The starting design was an antibody Fv modelled against a CooT family nickel-binding protein from a Pseudomonadota bacterium, where it sat over a loop and the neighbouring strands. Every structure and outcome described here was computed, and none comes from a binding measurement.

Target: MCQMSVVVEDEGVETMIMENVTHLQVSGTTIEVSAFFEDPRAVEGVFIQAIDFLGGKVILKKVRADSEILP

Starting design: VH: QVQLVQSGAEVKKPGASVKVSCKASGYTFTKHLMHWVRQAPGQGLEWMGYIYVYNGNTEYNQKFKDRVTMTRDTSTSTVYMELSSLRSEDTAVYYCARKGDDSRALAYWGQGTLVTVSS VL: DVVMTQSPLSLPVTLGQPASISCRSSQSVVDSNGDTNFHWFQQRPGQSPRRLIYKVSNRDSGVPDRFSGSGSGTDFTLKISRVEAEDVGVYYCSQISEESMTFGGGTKVEIK

Predicted structure:
Amino acid sequence: MCQMSVVVEDEGVETMIMENVTHLQVSGTTIEVSAFFEDPRAVEGVFIQAIDFLGGKVILKKVRADSEILP
Amino acid sequence: QVQLVQSGAEVKKPGASVKVSCKASGYTFTKHLMHWVRQAPGQGLEWMGYIYVYNGNTEYNQKFKDRVTMTRDTSTSTVYMELSSLRSEDTAVYYCARKGDDSRALAYWGQGTLVTVSS
Amino acid sequence: DVVMTQSPLSLPVTLGQPASISCRSSQSVVDSNGDTNFHWFQQRPGQSPRRLIYKVSNRDSGVPDRFSGSGSGTDFTLKISRVEAEDVGVYYCSQISEESMTFGGGTKVEIK
């Protein structure tokens, strides 16, 4: 049974931030996640790379200092 | 060190409301939930709900959902619990409490606030 | 709701002797992260509750090692190996599911 998870992907490696996430808030490059009975966790320096609805996953990726070629 | 300091005892009549405060110190107030638990005289502990201090979102025990409101003021590091339409059965000591970082178990408790509801 | 049933309700003990308190949950208290959300609290006369043991067997800071917790499934036990006068009070078990937090009815420990 799949609940929404939030992970950070860095160079192909996923690190679990929180399972059973009930709320996700974006504030610039900071993403705050929370679940029932758990303290919220803030992840800094990230953005939402993808949301996999069938897999129940939000994939965050670290913001990199790459300013030359952004559309 | 974590401290939770509650407002003083209250005496209320049936049908009134009471608002209990809980001032937190010794930690980053906005990074944690705050729970409320009550204990009627000579009785056990009853969980009432919690507030996510950062955003004000609440989760209430269904028993109290229609009568309880929890709020916070981040500028004073204070949470509030208001219980309306008071009945004699609401006579209890009301505690604010916070979980530890090690589990969901309530590690830090306020000193309690006695609310007496009598006609 | 998960019902927590404690026994005994009253436990008179002789100073220096062991004491044992049982708690049964009406359903599993293991959460989706694999943690067993079962805990013990102590409330001395006239005081706020104090967390004693969290996640079945982990003693909280400052809790003497004469207190131990054990159990699995739905059956859990708190033991005091040698009861001291300061151990008088009411002991509560607790669970925190993803839906609610509930407490047992309490066990009053007294010196006889």
């Amino acid at each position: 049974m799949c609940q929404m998870s939030v992970v950070v992907e860095d160079e192909g490696v996923e690190t679990m931030i929180m399972e059973n996430v009930t709320h996700l808030q974006v504030s610039g490059t900071t993403i705050e996640v929370s679940a029932f009975f758990e303290d919220p966790r803030a992840v800094e320096g990230v953005f939402i790379q993808a949301i996999d609805f069938l897999g129940g996953k939000v994939i965050l990726k670290k913001v990199r200092a790459d300013s030359e070629i952004l559309p | 060190q974590v401290q939770l300091v509650q407002s003083g005892a209250e005496v209320k009549k049936p049908g009134a409301s009471v608002k209990v405060s809980c001032k937190a110190s010794g930690y980053t107030f906005t990074k944690h939930l705050m729970h409320w638990v009550r204990q009627a005289p000579g009785q056990g502990l009853e969980w009432m709900g919690y507030i996510y201090v950062y955003n004000g979102n609440t989760e209430y025990n269904q028993k109290f959902k229609d009568r309880v409101t929890m709020t916070r003021d981040t500028s004073t590091s204070t949470v509030y619990m208001e219980l309306s339409s008071l009945r004699s059965e609401d006579t209890a000591v009301y505690y604010c409490a916070r979980k530890g970082d090690d589990s969901r178990a309530l590690a830090y408790w306020g000193q309690g606030t006695l609310v007496t509801v009598s006609s | 709701d998960v019902v927590m049933t404690q026994s005994p309700l009253s436990l008179p003990v002789t100073l220096g002797q062991p004491a044992s308190i049982s708690c049964r949950s009406s359903q599993s208290v293991v959460d989706s992260n694999g943690d067993t959300n079962f805990h013990w609290f102590q409330q001395r006369p006239g005081q706020s509750p104090r967390r004693l043991i969290y996640k079945v067997s982990n003693r909280d800071s400052g809790v003497p090692d004469r207190f131990s917790g054990s159990g699995s499934g739905t059956d859990f036990t708190l033991k005091i190996s040698r009861v001291e006068a300061e151990d008088v009070g009411v002991y509560y078990c607790s669970q925190i599911s993803e839906e609610s937090m509930t407490f047992g009815g309490g066990t009053k420990v007294e010196i006889k």

Residues are numbered sequentially along each chain, not by an antibody scheme. Target Phe37 lay among heavy-chain Leu33, His35, Trp47, Tyr50 and Arg104 and light-chain Ile96 and Met101. Beside it, target Glu38 and Asp39 formed salt bridges with heavy-chain Arg104 and Lys99, respectively. CDR-H2 reached target Glu32 and Ser34 on a strand, while light-chain Ser32 hydrogen-bonded to target Asn20. This design was the first incumbent, the best so far, on which each mutant was built and against which it was judged.

## Mutant 1

Heavy-chain Tyr52Arg and Asn55Ala with light-chain Asn33Ser left predicted binding about unchanged. In CDR-H2, the arginine traded the tyrosine's hydrogen bond to the target Ala35 backbone for one to target Ser34, and the alanine met target Gln25. The light-chain edit removed only faint contacts. These exchanges may have balanced out, and none was kept.

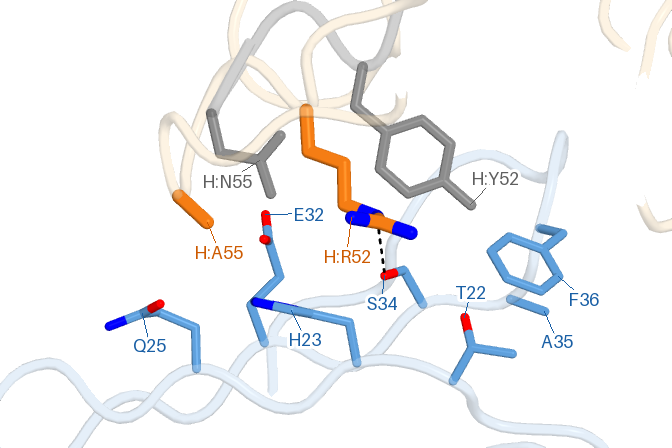
Heavy-chain Tyr52Arg and Asn55Ala near target Gln25, Ser34 and Ala35, with old side chains gray, new ones orange and target residues blue. Each close-up shows one of several predicted models, with close polar atoms joined by dashes; the description keeps to bonds found in a majority of the models.

## Mutant 2

With heavy-chain Leu33Ala and Lys99Arg, predicted binding was greatly reduced. The CDR-H1 leucine had rested against target Phe37 and Glu38, and the CDR-H3 lysine had paired with target Asp39. No reliable complex emerged, so a cavity left by the smaller alanine is only one possible explanation.

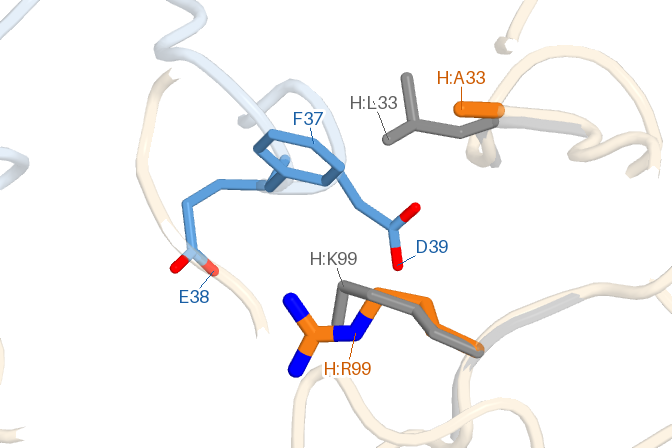
Heavy-chain Leu33Ala and Lys99Arg laid onto the incumbent's pose, beside target Phe37, Glu38 and Asp39.

## Mutant 3

Heavy-chain Leu33Pro and Arg104Tyr were far inferior by the score. Both original residues had contacted target Phe37 and Glu38, and the mutant could not be placed with confidence. Proline lacks a backbone amide hydrogen and tyrosine cannot form arginine's salt bridge, so either edit might have been costly.

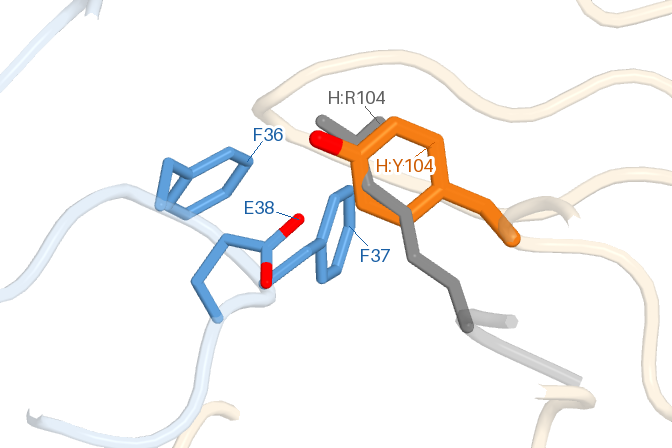
Heavy-chain Arg104Tyr beside target Phe36, Phe37 and Glu38.

## Mutant 4

Combining heavy-chain Leu33Phe and Glu59Leu sharply reduced predicted binding. The original leucine had lain against target Phe37 and the glutamate against target Phe36. A rigid ring may have crowded the leucine's site, but the new pose was too uncertain to tell.

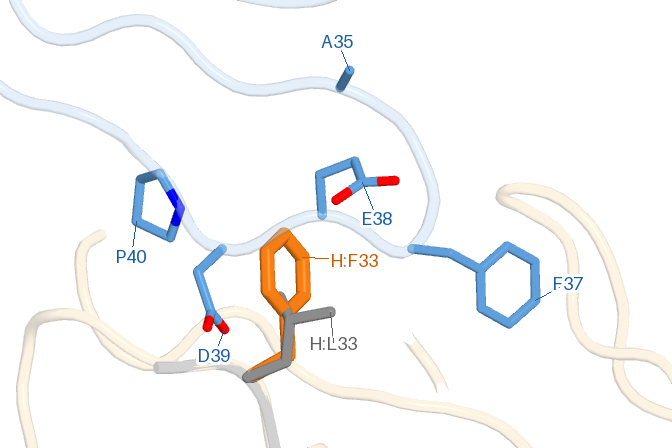
Heavy-chain Leu33Phe laid onto the incumbent's pose, near target Phe37 through Pro40.

## Mutant 5

Heavy-chain Tyr50Trp with light-chain Ser32His and Asn33Leu proved far inferior by the score. The tyrosine had both touched target Phe37 and hydrogen-bonded to its backbone, while the serine had bonded to target Asn20. Bulkier replacements could have disrupted either bond, although no dependable structure showed this.

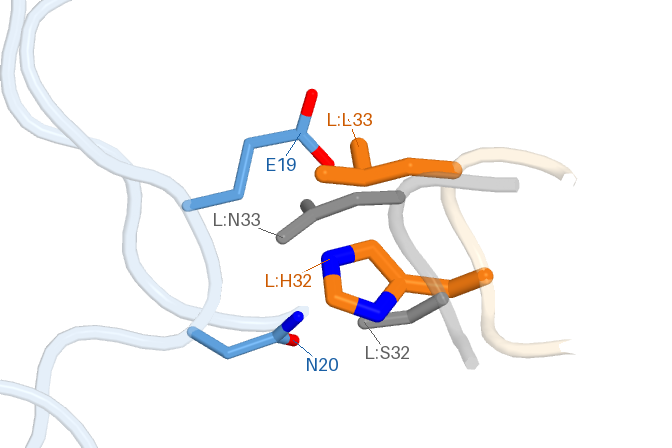
Light-chain Ser32His and Asn33Leu laid onto the incumbent's pose, near target Glu19 and Asn20.

## Mutant 6

Predicted binding was greatly reduced by heavy-chain Leu33Ser and light-chain Ser100Asp. The mutant's placement was unresolved. Its edits removed a hydrophobic partner of target Phe37 and added charge where the light-chain serine had grazed that residue, both plausibly poor matches for a nonpolar ring.

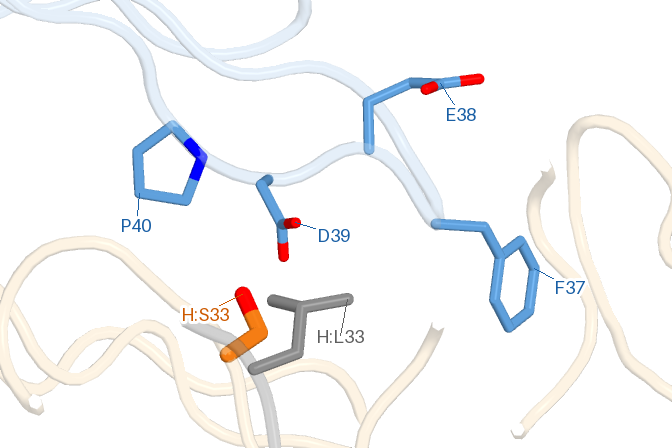
Heavy-chain Leu33Ser beside target Phe37 through Pro40.

## Mutant 7

Heavy-chain Arg104Lys with light-chain Val30Leu and Glu99Arg improved predicted binding, and this mutant became the incumbent. The lysine preserved the contact with target Phe37 and the salt bridge to target Glu38, while light-chain position 30 still made no lasting contact. In CDR-L3, the new arginine lay against target Phe36, whereas the glutamate had only brushed target Phe37. Arginine's flat, positive end suits aromatic rings, making this a plausible but unisolated source of the gain.

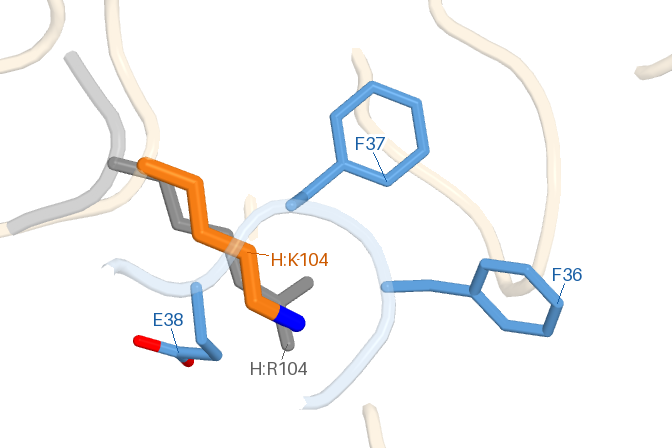
Heavy-chain Arg104Lys beside target Phe36, Phe37 and Glu38.

## Mutant 8

Heavy-chain Leu33Tyr and light-chain Arg99Ser were far inferior to the new incumbent by the score. They put a large ring at the leucine's site beside target Phe37 and removed the arginine that met target Phe36. Without a trustworthy pose, crowding and lost contact both remained conjectures.

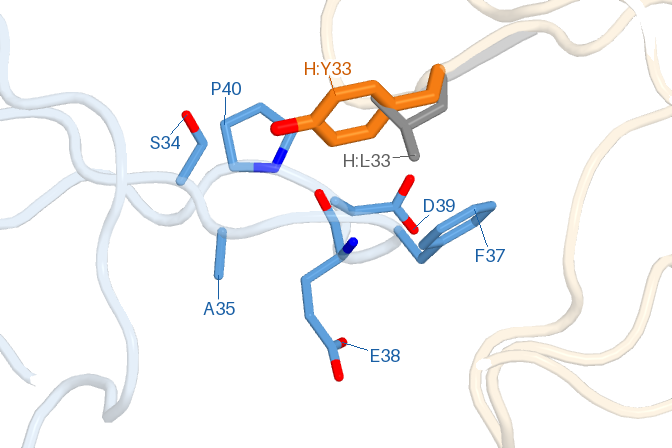
Heavy-chain Leu33Tyr laid onto the incumbent's pose, near target Phe37 through Pro40.

## Mutant 9

Heavy-chain Tyr50Gly and Tyr52Phe, together with light-chain Ile96Leu, reduced predicted binding by a large margin. The tyrosines had hydrogen-bonded to the target backbone at Phe37 and Ala35, which neither replacement side chain could do, and the isoleucine had flanked target Phe37. Glycine probably also left a gap, though no convincing complex was obtained.

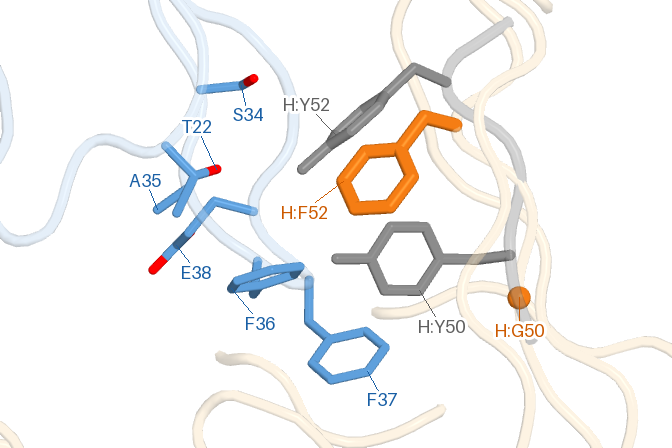
Heavy-chain Tyr50Gly and Tyr52Phe near target Ser34 through Glu38.

## Mutant 10

The mutant carrying heavy-chain His35Phe and light-chain Glu98Val and Arg99Met was inferior by the score. The phenylalanine kept the histidine's contact with target Phe37, and the valine reached target Phe36. However, the methionine only skimmed the target, and heavy-chain Lys104 lost its contact with target Phe37. Extra hydrophobicity apparently did not compensate.

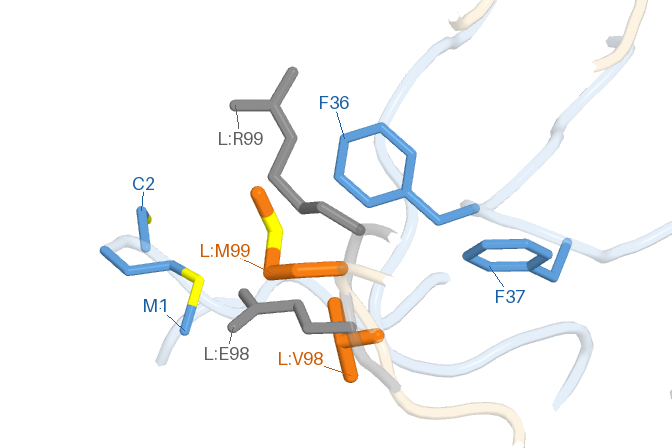
Light-chain Glu98Val and Arg99Met near target Met1, Phe36 and Phe37.

## Mutant 11

Heavy-chain Leu33Ile and Tyr50Asn with light-chain Met101Leu reduced predicted binding. The isoleucine preserved the original contacts, but the asparagine lost the hydrogen bond to the target Phe37 backbone. Heavy-chain Tyr52 took over that bond while leaving target Ser34, and the light-chain leucine scarcely reached target Phe37. A looser enclosure of that ring may explain the loss.

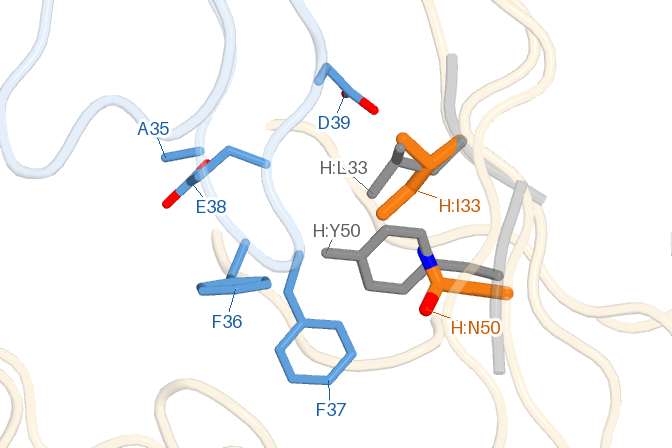
Heavy-chain Leu33Ile and Tyr50Asn beside target Ala35 through Asp39.

## Mutant 12

Heavy-chain Tyr52Glu and Asn57Ile were superior by the score, and both were carried forward. The glutamate gave up the bond to the target Ala35 backbone but hydrogen-bonded to target Ser34 and touched target Pro40. The isoleucine settled against target His23, which the asparagine had hardly reached, and heavy-chain Asn55 gained a hydrogen bond to target Glu32. This fuller engagement of the strands seemingly outweighed the new glutamate's proximity to the like-charged target Glu32.

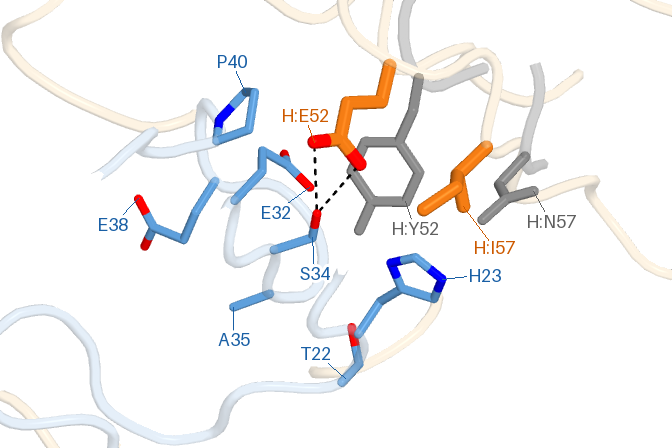
Heavy-chain Tyr52Glu and Asn57Ile near target His23, Glu32, Ser34 and Pro40.

## Mutant 13

After heavy-chain Glu52Val and light-chain Ile96Phe and Glu98Leu, predicted binding was reduced. Valine kept the target Pro40 contact and removed the like-charge pairing, but forfeited the bond to target Ser34. The phenylalanine, despite its size, engaged target Phe37 less than isoleucine had, and the leucine stayed peripheral. Either diminished interaction could have mattered.

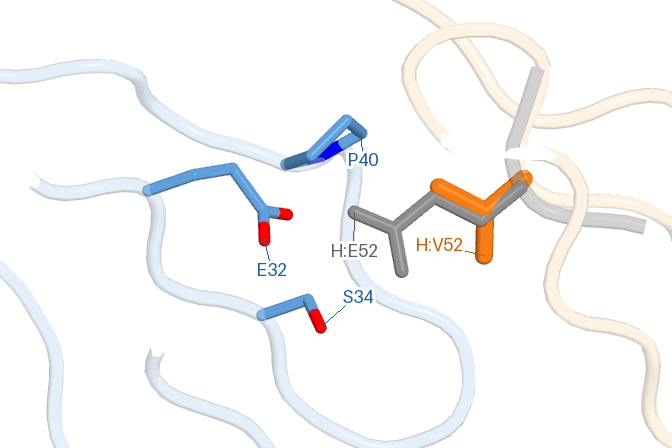
Heavy-chain Glu52Val beside target Glu32, Ser34 and Pro40.

## Mutant 14

Light-chain Ser32Ala, Ile96Tyr and Glu98Asp were inferior by the score. Tyrosine maintained the contact with target Phe37, alanine remained at the fringe near target Asn20, and aspartate lost only marginal contacts. These small differences did not clearly explain the result.

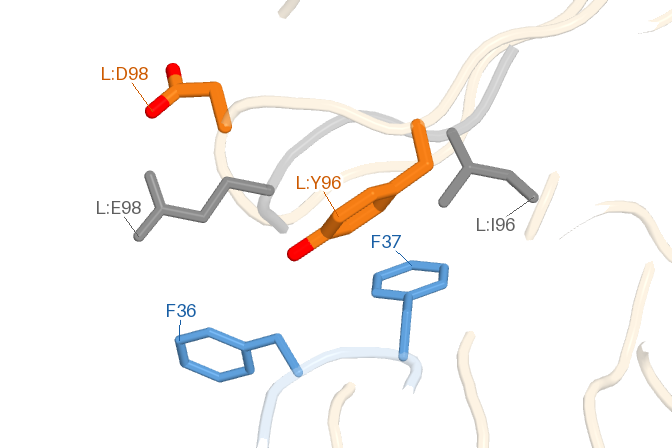
Light-chain Ile96Tyr and Glu98Asp near target Phe36 and Phe37.

## Mutant 15

Predicted binding was essentially unchanged by heavy-chain Tyr54Lys and Ile57Thr, so the incumbent stayed. The lysine added a salt bridge to target Glu32, but heavy-chain Asn55 lost its hydrogen bond to that residue, and the threonine did not hold the target His23 contact. Gain and loss plausibly cancelled.

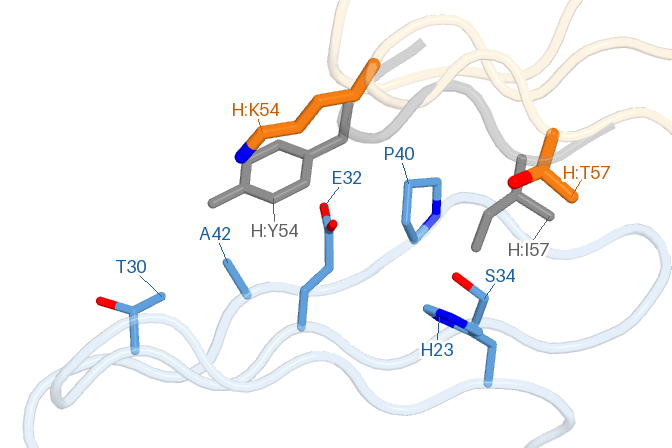
Heavy-chain Tyr54Lys and Ile57Thr near target His23, Glu32 and Ala42.

## Mutant 16

Heavy-chain Leu33Asn with light-chain Ser100Gly reduced predicted binding. The asparagine kept the backbone hydrogen bond to target Asp39 and added a bond to the target Glu38 backbone, but lost the leucine's packing. The glycine stayed marginal. Contacts also disappeared between heavy-chain Glu52 and target Pro40, and between light-chain Arg99 and target Phe36. The polar bond seemed a poor exchange for close fit.

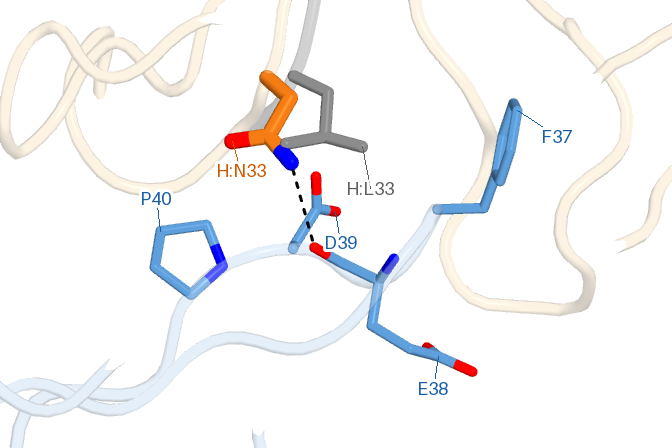
Heavy-chain Leu33Asn beside target Phe37 through Pro40.

## Mutant 17

Heavy-chain Lys99Tyr and Asp101Gly improved predicted binding, giving a new incumbent. In CDR-H3, the tyrosine abandoned the salt bridge to target Asp39, instead resting against target Phe37 and hydrogen-bonding to its backbone. The glycine removed a negative charge near target Asp39. Better enclosure of the ring, relief of repulsion, or both could account for the gain.

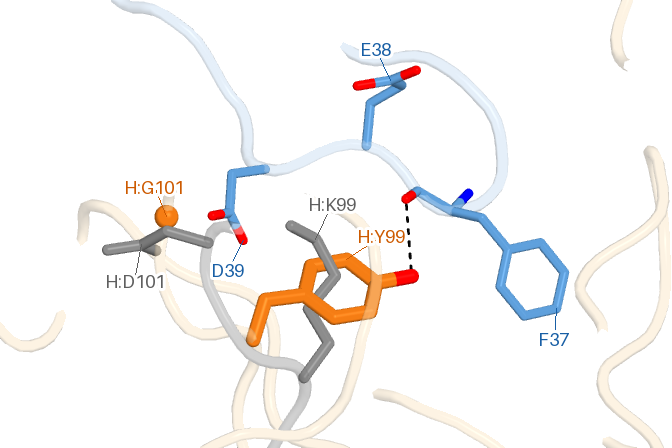
Heavy-chain Lys99Tyr and Asp101Gly beside target Phe37, Glu38 and Asp39.

## Mutant 18

Heavy-chain Asn55Lys and Lys104Val were far inferior by the score. The new lysine replaced a hydrogen bond to target Glu32 with a salt bridge and reached target His23 and Gln25. The short, uncharged valine, however, lost the salt bridge to target Glu38 and most contact with target Phe37, while heavy-chain Glu52 lost its bond to target Ser34. The new strand contacts apparently could not offset these losses.

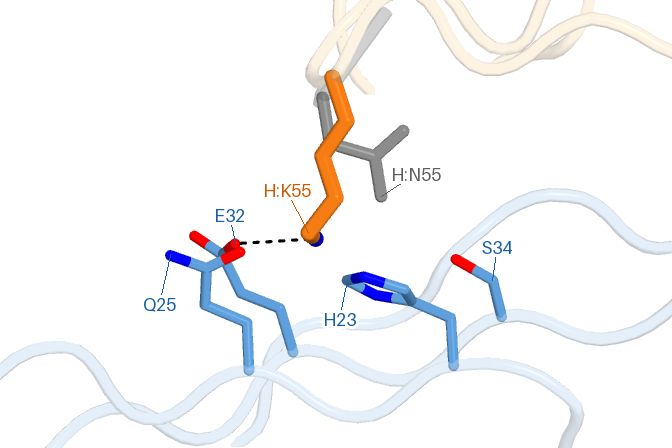
Heavy-chain Asn55Lys near target His23, Gln25, Glu32 and Ser34.

## The final design

Mutant 17 was the best overall, far superior to the start by the score, with a moderately confident predicted interface. It carried heavy-chain Tyr52Glu, Asn57Ile, Lys99Tyr, Asp101Gly and Arg104Lys, plus light-chain Val30Leu and Glu99Arg.

Final design: VH: QVQLVQSGAEVKKPGASVKVSCKASGYTFTKHLMHWVRQAPGQGLEWMGYIEVYNGITEYNQKFKDRVTMTRDTSTSTVYMELSSLRSEDTAVYYCARYGGDSKALAYWGQGTLVTVSS VL: DVVMTQSPLSLPVTLGQPASISCRSSQSVLDSNGDTNFHWFQQRPGQSPRRLIYKVSNRDSGVPDRFSGSGSGTDFTLKISRVEAEDVGVYYCSQISERSMTFGGGTKVEIK

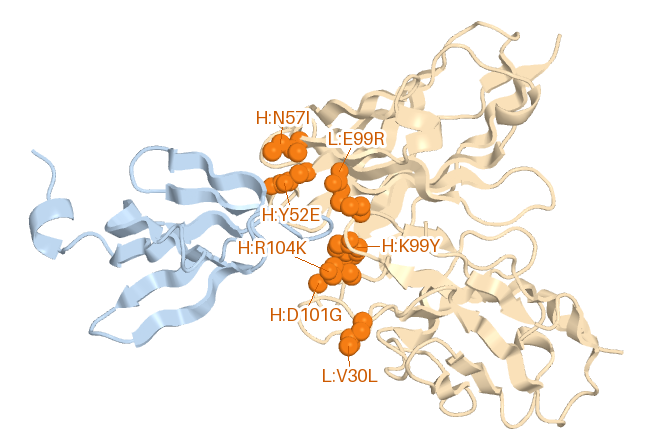
The final complex, with the target pale blue, the binder pale orange and side chains that differ from the start as orange spheres.

## What this target wants

The predictions favored a close enclosure of target Phe37, with aliphatic side chains at heavy-chain Leu33 and light-chain Ile96 and rings at heavy-chain His35, Trp47, Tyr50 and Tyr99. The tyrosines also bonded to the target backbone. Around this core, the preferred design had long, positive side chains at heavy-chain 104 for target Glu38 and light-chain 99 for target Phe36. Near target Asp39, it kept the hydrogen bond from heavy-chain His32 and dropped the acid at heavy-chain 101.

On the strands, the predictions favored hydrogen-bonding side chains at heavy-chain 52 and 55 for target Ser34 and Glu32, and a hydrophobic one at heavy-chain 57 for target His23.

They disfavored every mutant that replaced heavy-chain Leu33 or Tyr50, altered light-chain Ile96 or Arg99, or removed the charge at heavy-chain 104. Because edits always came in groups, these preferences are inferences, but together they favor preserving the fit around target Phe37 and Glu38 before adding contacts farther out.